Design review of an antibody Fv against a WXG100 family protein

The target is a WXG100 family type VII secretion target from Hamadaea: MSVPIEVVSTGLRLASSQLNDVTEQADQMIQQFIGQIESLGECWGDDDLGSAMGAIYKAALALVINAITSNLDTLDDYAERLGVAADNYDDADMSAMERMNKLASSGPTLSL

The starting Fv is: VH: EVQLVESGGGLVQPGGSLRLSCAASGLSFDFNYMRWVRQAPGKGLEWVSLIGLLGDTYYADSVKGRFIISRHNSKNILYLQMNSLRAEDTAVYFCARGHSPKYSDVWGQGTAVTVSA VL: DIQLTQSPSFLSASVGDRVTITCRASQGIRTRLAWYQQKPGRAPKLLIYAASRLQSGVPSRFSGSGSGTVFTLTISSLQPEDFATYYCQQYRDYPITFGQGTKLEIK

This is the structural model for those sequences.
């Protein structure tokens, strides 16, 4: 006993849309963050210490950005899977409706 | 300001090899996704290759196994090694960057490659 | 691979006109679509990403819409500098692919 099929598919599509919106916003924030870092230029100085700190900082940022981007890609995949699940519920509902219509057209007359 | 300048294009015979370079300024390859996109004379844009932040690489089917994208982070140079060249590889080759692997917001002016007997 | 087909391939219009260019994907790509402008002898320029989001520095007369398989780029009032070739690009799956282009000419 459960929630009607059309409520489930609507809920799944809403969740899919909301997740896609969040991942797009997060992607935009990361791109803006990278742009801000780039506008600062080489603020670590040209000496050996500054160069080494800059290289370490950039490598650490690359790891963090790649991890966040990978997680956003995973969330995008999840959003797509939710949409596919909604489609599957819609297909099952249409198949049930088609079977009912076929039975009604070939069976005895029923009344409500 | 981010600037990308391609070089290394020229005339080459089928089956030959050529290495393209893209000198980048105003960016770090550690957090910029670099790619090559080509355009045959009078034709549209065709994506060729992309290199990610950790050095992971991706290729179009038409060039997979023949082209190698690489980068030298300290020199700030992106490369495209093109082997076993064919006439259909004739194009202007652009290097481009984005802050994601999705689309490109800065492009170089391109370098022309002609593959002809 | 995801194929993108643009229509029309060629469009002639006057300054001040409203024009619409269509990009159709061979399979659903949700909103993972970008639009580029390219003038002859020049590199492409990013206009729109995520189907509808305007890139920084791009005039507001440019707009994008669509999701799934059908997308449009609209220029609400053509300016002389808008005559160029326009490309759509999908980033749903590798390989990244472009449409064949739409050449927009004056007149």
């Amino acid at each position: 006993m459960s929630v009607p099929i059309e409520v489930v598919s609507t809920g799944l599509r809403l969740a899919s849309s909301q997740l896609n919106d969040v991942t797009e916003q997060a992607d935009q924030m990361i791109q803006q963050f990278i742009g801000q870092i780039e506008s600062l230029g080489e603020c670590w100085g040209d000496d050996d210490l500054g160069s080494a700190m800059g290289a370490i900082y950039k490598a650490a940022l690359a790891l963090v950005i790649n991890a966040i981007t990978s997680n956003l890609d995973t969330l995008d995949d999840y959003a797509e899977r939710l949409g596919v699940a909604a489609d599957n519920y819609d297909d099952a509902d249409m198949s049930a409706m088609e079977r009912m219509n076929k039975l009604a057209s070939s069976g005895p007359t029923l009344s409500l | 300001e981010v600037q990308l300048v391609e070089s290394g294009g020229g005339l080459v015979q089928p089956g030959g090899s050529l290495r393209l370079s893209c000198a980048a300024s105003g960016l770090s390859f550690d957090f910029n996704y670099m790619r090559w996109v080509r355009q045959a004379p009078g034709k549209g844009l065709e994506w060729v290759s992309l290199i990610g932040l950790l050095g992971d690489t991706y290729y179009a089917d038409s060039v997979k196994g023949r082209f190698i994208i690489s980068r030298h982070n300290s020199k700030n140079i992106l490369y495209l090694q093109m082997n076993s060249l064919r006439a259909e590889d004739t194009a202007v080759y652009f290097c481009a960057r984005g802050h994601s692997p999705k689309y490109s917001d800065v492009w170089g002016q391109g370098t022309a490659v002609t593959v002809s007997a | 691979d995801i194929q993108l087909t643009q229509s029309p391939s060629f469009l002639s219009a006057s300054v001040g006109d409203r024009v619409t260019i269509t990009c159709r994907a061979s399979q659903g790509i949700r909103t993972r679509l970008a639009w580029y402008q390219q003038k002859p002898g020049r590199a492409p320029k990013l206009l729109i990403y995520a189907a509808s989001r305007l890139q920084s520095g791009v005039p507001s007369r440019f707009s994008g819409s669509g999701s799934g398989t059908v997308f449009t780029l609209t220029i609400s009032s053509l300016q002389p500098e808008d005559f160029a070739t326009y490309y759509c690009q999908q980033y749903r799956d590798y390989p990244i692919t472009f449409g064949q282009g739409t050449k927009l000419e004056i007149k």

All structures and changes in binding described here come from prediction, not measurement.

The first candidate is H:F31K/L:R53K (H: and L: mark the binder's heavy and light chains, target residues have no prefix, and each chain is numbered sequentially). H:F31 in CDR-H1 rests against I37, K58, L61 and I65, while L:R53 in CDR-L2 grazes E24. Computationally, the candidate binds less well than the starting design, which remains the baseline. No reliable pose emerges. Lysine probably suits the largely hydrophobic patch poorly, though either swap could be responsible.

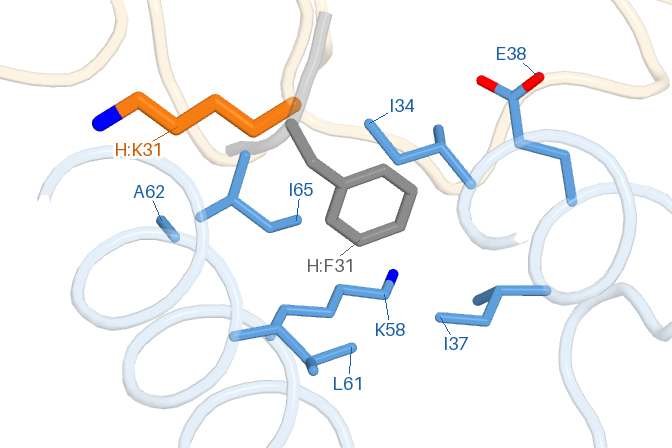
H:F31K overlaid on the baseline pose, with the old side chain gray, the new one orange, and target residues including I37, K58, L61 and I65 blue. Only one of the repeated predictions is pictured each time, with dashes for its possible hydrogen bonds; the discussion ignores those that don't recur across predictions.

H:S28Y/H:L54R replaces a CDR-H1 serine that skims E38 and K58, and a CDR-H2 leucine lying against L63 and N66. The predicted interaction roughly matches the baseline's, so neither swap is kept. H:Y28 contacts K58 and hydrogen-bonds to E42 and, through its backbone, E38, but H:R54 hardly reaches the leucine's partners. A gain and a loss may cancel.

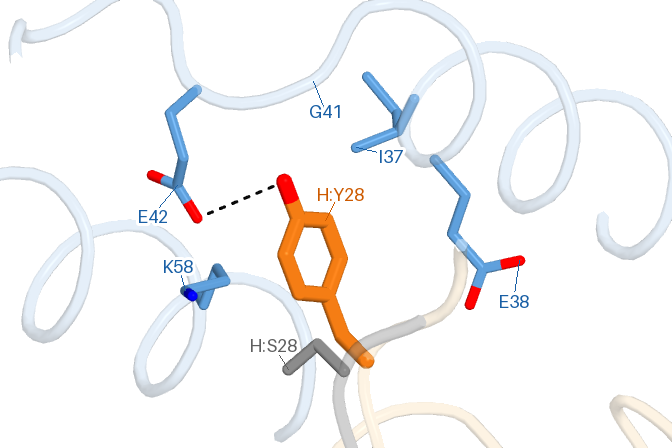
H:S28Y beside target E38, E42 and K58.

H:R97K alters the CDR-H3 arginine that forms a salt bridge with E38. Predicted binding stays put, as does the baseline. Lysine only brushes E38, suggesting that this bridge is dispensable or that shifted light-chain hydrogen bonds compensate.

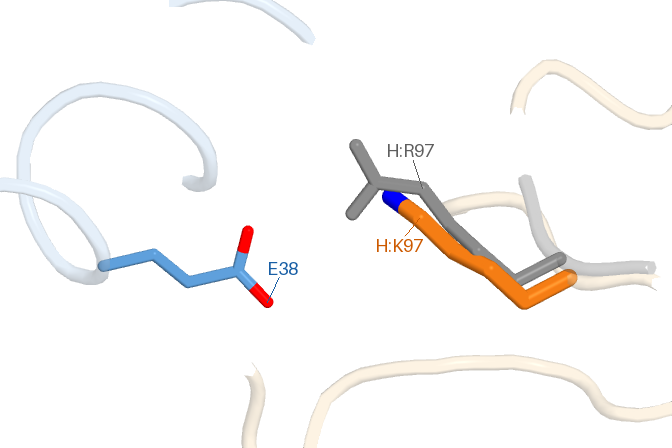
H:R97K beside target E38.

H:G26V adds a side chain where CDR-H1 passes lightly by E38. Computationally, it binds comparably to the baseline and is set aside. Valine finds no lasting contact, so the position appears peripheral.

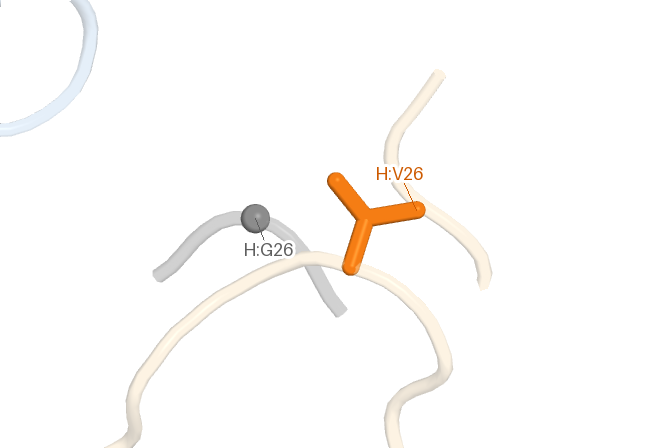
H:G26V, with no target residue near enough to draw.

L:R32F replaces a CDR-L1 arginine that lies against D76 and pairs with its charge. The modelled interaction is weaker than the baseline's. The candidate has no dependable pose, plausibly because phenylalanine offers this acidic surface neither a charge nor a hydrogen bond.

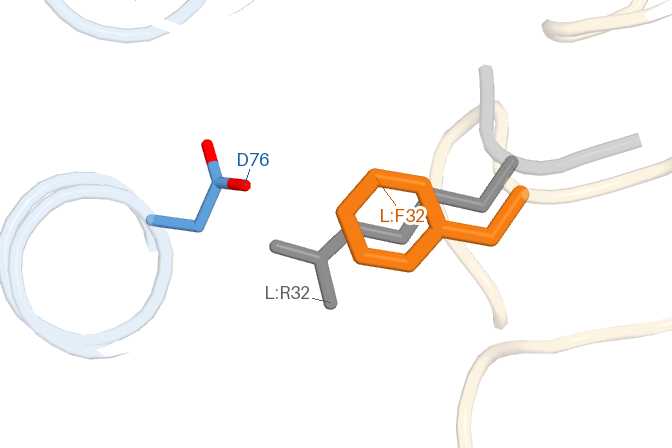
L:R32F beside target D76.

H:L27Q/H:D30Q changes CDR-H1, where the leucine grazes E38 and the aspartate leans on K58. Predicted binding holds level, and the baseline stands. The glutamines keep those contacts. H:N32 and H:R97 lose their bonds to E38, perhaps offset by new heavy-chain contacts with A62 and N66.

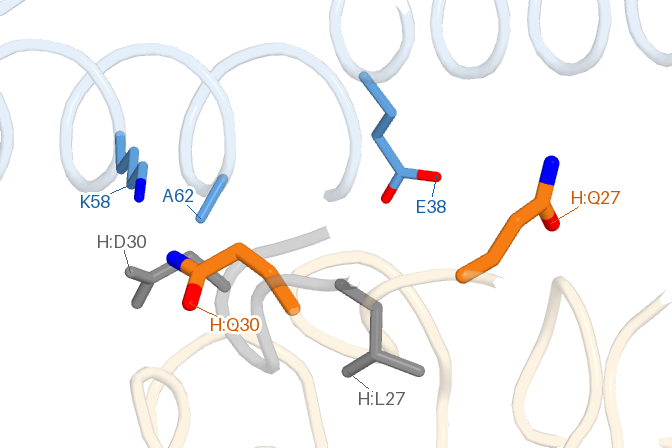
H:L27Q/H:D30Q with target E38, K58 and A62.

L:R30Y replaces a CDR-L1 arginine that forms a salt bridge with E80 and hydrogen-bonds to the D76 backbone. Computationally, this candidate binds far more favorably, and it becomes the baseline. Tyrosine lies across N20, D76, A79 and E80 and hydrogen-bonds to S16, while L:R32 picks up the E80 bridge. The ring probably fills the site better while its neighbor preserves the charge pairing. Farther away, H:Y103 gains a hydrogen bond to Q28, and the H:S28 backbone gains one to E38.

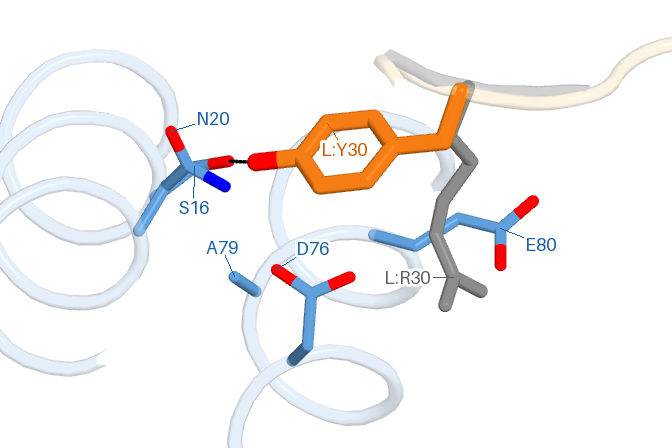
L:R30Y among target S16, N20, D76, A79 and E80, with the earlier binder overlaid on the candidate's pose.

H:S100R enlarges a CDR-H3 serine that only brushes Q31. The predicted interaction is much weaker than the baseline's. Arginine forms salt bridges with D27, D73 and D76, but H:R97 loses its E38 bridge and H:H99 its hydrogen bonds to E38 and the Q31 backbone. Accommodating the long side chain seems to cost the loop more than the new pairings repay.

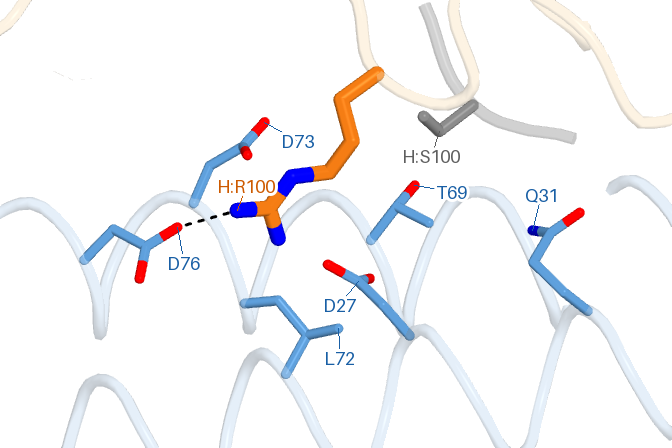
H:S100R among target D27, Q31, D73 and D76.

H:N32Y/L:Y30R replaces a CDR-H1 asparagine hydrogen-bonded to E38 and reverts the tyrosine lying between S16 and E80. Predicted binding falls sharply. H:Y32 still bonds to E38, and L:R30 bonds to N20 and the D76 backbone, but the S16 link disappears and CDR-H3 loses bonds to Q31 and E38. The reversion likely contributes, given the earlier single swap, but the share of H:N32Y is unknown.

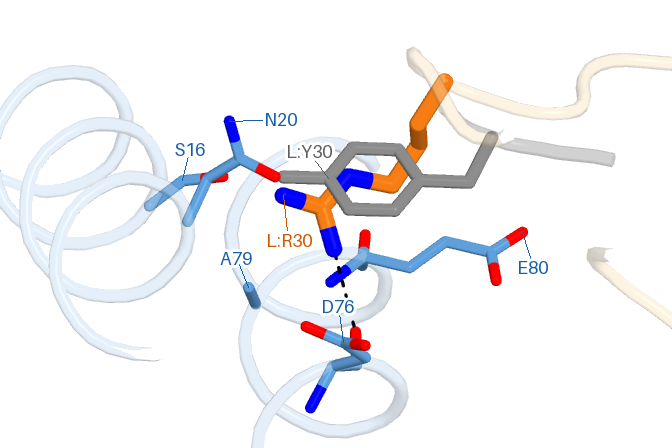
L:Y30R among target S16, N20, D76 and E80.

H:F31Y adds a hydroxyl to the ring nestled among I34, I37, K58, L61 and I65. Computationally, it binds about as well as the baseline, which keeps phenylalanine. Tyrosine gives up K58 but retains the hydrophobic partners, suggesting that the ring is what matters.

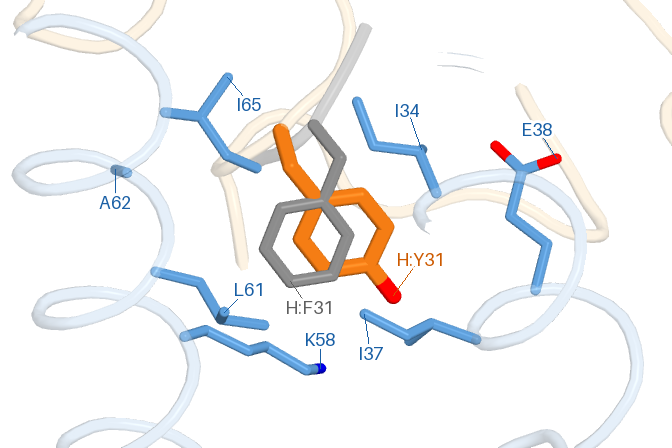
H:F31Y among target I34, I37, L61 and I65.

H:F31S/L:A50D removes that same ring and changes a CDR-L2 alanine resting on E24. The modelled interaction is far weaker than the baseline's, with no trustworthy pose. Serine would leave the hydrophobic patch uncovered and aspartate could repel E24, but the effects cannot be separated.

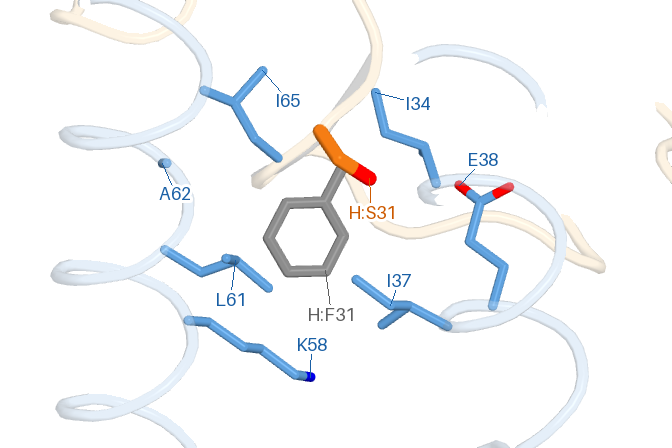
H:F31S overlaid on the baseline pose near target I34, I37, L61 and I65.

L:T31I replaces a CDR-L1 threonine hydrogen-bonded to N20. Predicted binding goes down. Isoleucine still touches N20 but cannot bond through its side chain, and H:R97 and H:H99 lose polar contacts as well. The hydroxyl may help seat the whole Fv.

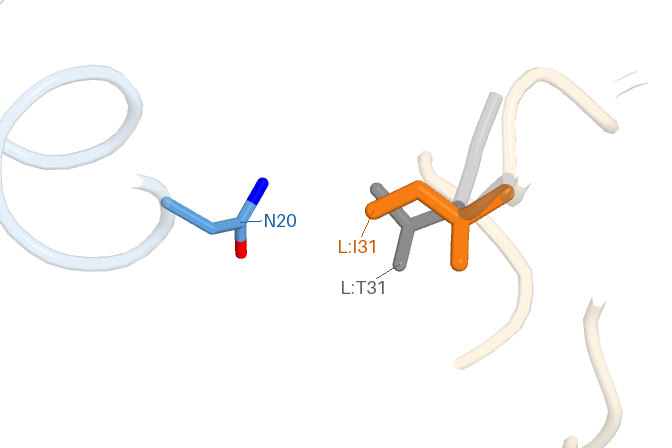
L:T31I beside target N20.

L:A50Q lengthens the alanine that meets E24. Computationally, it binds far less favorably than the baseline. Glutamine still contacts E24, but L:Y30 lifts off D76 and H:K102 loses its salt bridge with D73. There may be too little room for a longer side chain without shifting the binder.

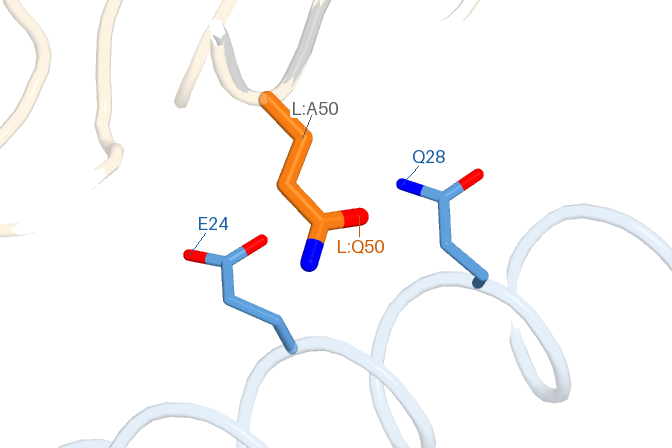
L:A50Q near target E24 and Q28, with the earlier binder overlaid on the candidate's pose.

H:R97Y/L:Y49W changes the arginine paired with E38 and a framework tyrosine set against Q28. The predicted interaction is much weaker than the baseline's. No pose is certain enough to explain why. Since the E38 bridge has been lost before without penalty, the shape or bulk of either new ring is a plausible cause.

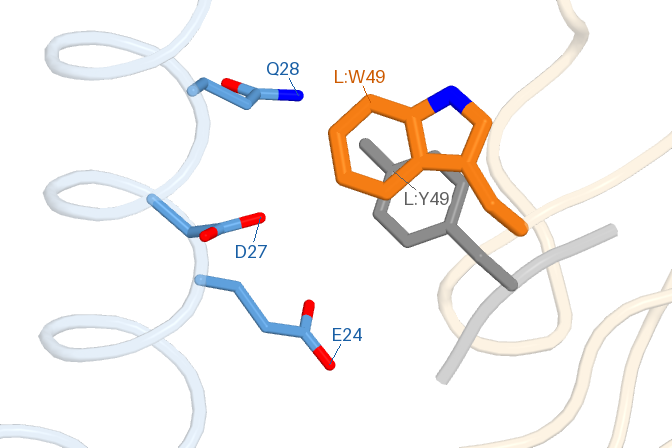
L:Y49W near target E24, D27 and Q28.

L:R32S shortens the arginine that now bridges to D76 and E80. Predicted binding drops steeply. Serine makes no stable target contact, and H:K102 loses its bridge to D27. Together with L:R32F, this points to a need for positive charge on a long side chain.

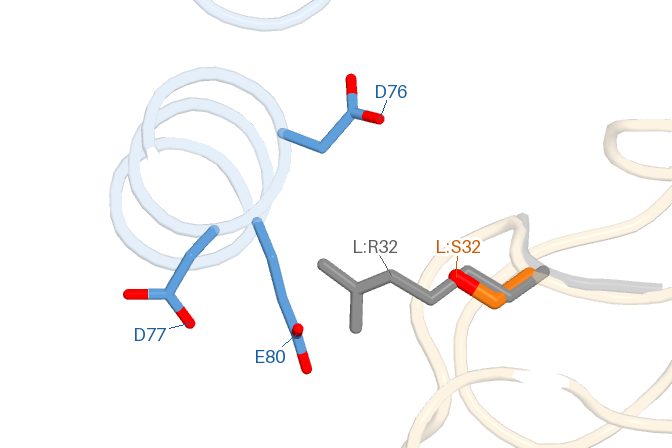
L:R32S near target D76, D77 and E80.

H:S28T/H:L53I alters the serine whose backbone bonds to E38 and a CDR-H2 leucine touching I65. Computationally, the candidate binds more favorably, and both swaps join L:R30Y in the baseline. Threonine keeps the backbone bond and adds contact with K58, isoleucine covers A62, I65 and N66, and H:L54 reaches A62. The beta-branched side chains probably fit the helical surface more snugly, though neither can be credited alone.

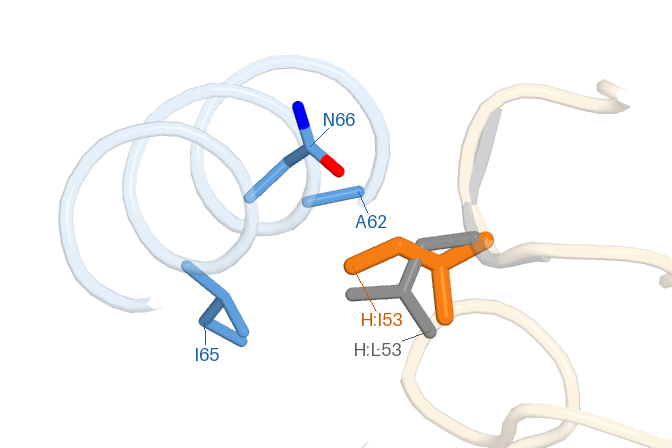
H:L53I against target A62, I65 and N66.

H:S100T/L:R32Y changes the serine grazing Q31 and the arginine now paired with D76, D77 and E80. The modelled interaction is weaker than the baseline's. Threonine settles against Q31 and tyrosine against D76, but the arginine's salt bridges vanish. Their loss is the likelier cause, given the single swaps at L:R32.

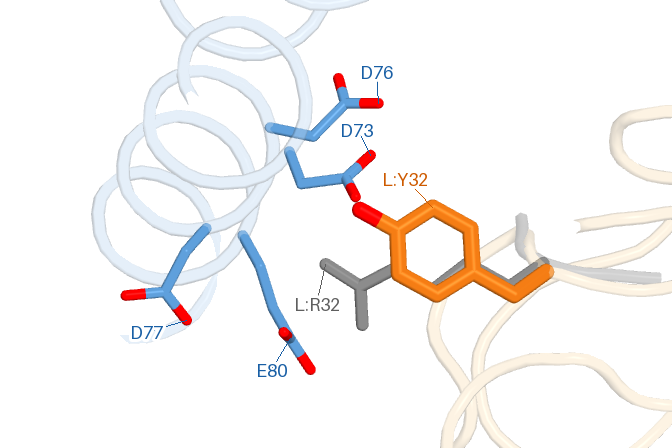
L:R32Y near target D73, D76, D77 and E80.

L:Y49D replaces the framework tyrosine that rests on Q28 and hydrogen-bonds to it. Predicted binding goes down. Aspartate lands near the similarly charged D27, while H:H99 lets go of Q31 and H:Y103 loses its bond to Q28. Repulsion and the missing ring probably both contribute.

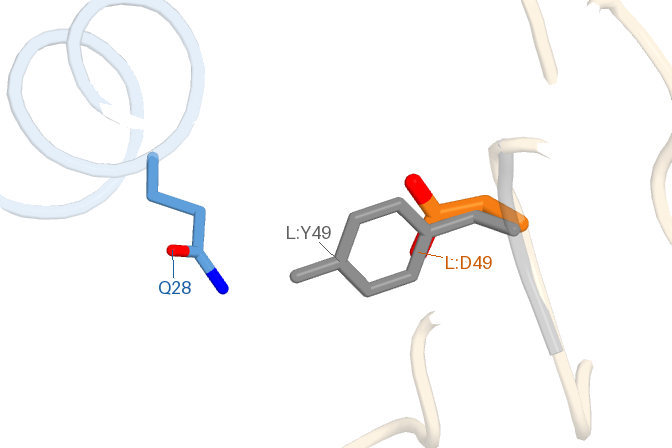
L:Y49D beside target Q28.

The best design overall carries H:S28T/H:L53I/L:R30Y. It is predicted to bind far better than the starting Fv, although confidence in its modelled interface is only moderate.

Its sequence is: VH: EVQLVESGGGLVQPGGSLRLSCAASGLTFDFNYMRWVRQAPGKGLEWVSLIGILGDTYYADSVKGRFIISRHNSKNILYLQMNSLRAEDTAVYFCARGHSPKYSDVWGQGTAVTVSA VL: DIQLTQSPSFLSASVGDRVTITCRASQGIYTRLAWYQQKPGRAPKLLIYAASRLQSGVPSRFSGSGSGTVFTLTISSLQPEDFATYYCQQYRDYPITFGQGTKLEIK

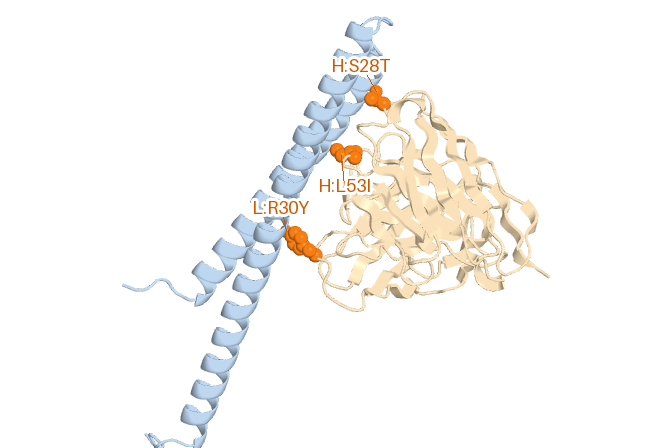
The final complex, with the target pale blue, the binder pale orange, and side chains that differ from the start shown as orange spheres.

The predictions favor a binder that covers both the target's hydrophobic patch and its acidic surface. Around I34, L61 and I65 they favor an aromatic ring at H:31, either phenylalanine or tyrosine, with aliphatic H:I53 and H:L54 near A62 and N66, and H:T28 beside K58. Around D76 and E80 they favor tyrosine at L:30 for packing and arginine at L:32 for charge. Toward N20, E24 and Q28 they favor a hydrogen-bonding threonine at L:31, a small residue at L:50 and tyrosine at L:49.

In CDR-H3, the predictions favor keeping H:100 small and preserving the bonds from H:H99 to Q31 and E38, from H:K102 to D27 and D73, and from H:Y103 to Q28 and Q31. They tolerate the swaps tried at H:26, H:27 and H:30, and lysine at H:97. They disfavor neutralizing L:R32, enlarging L:A50, placing acidic side chains near E24 or D27, and adding salt bridges at the expense of the loop's existing hydrogen bonds.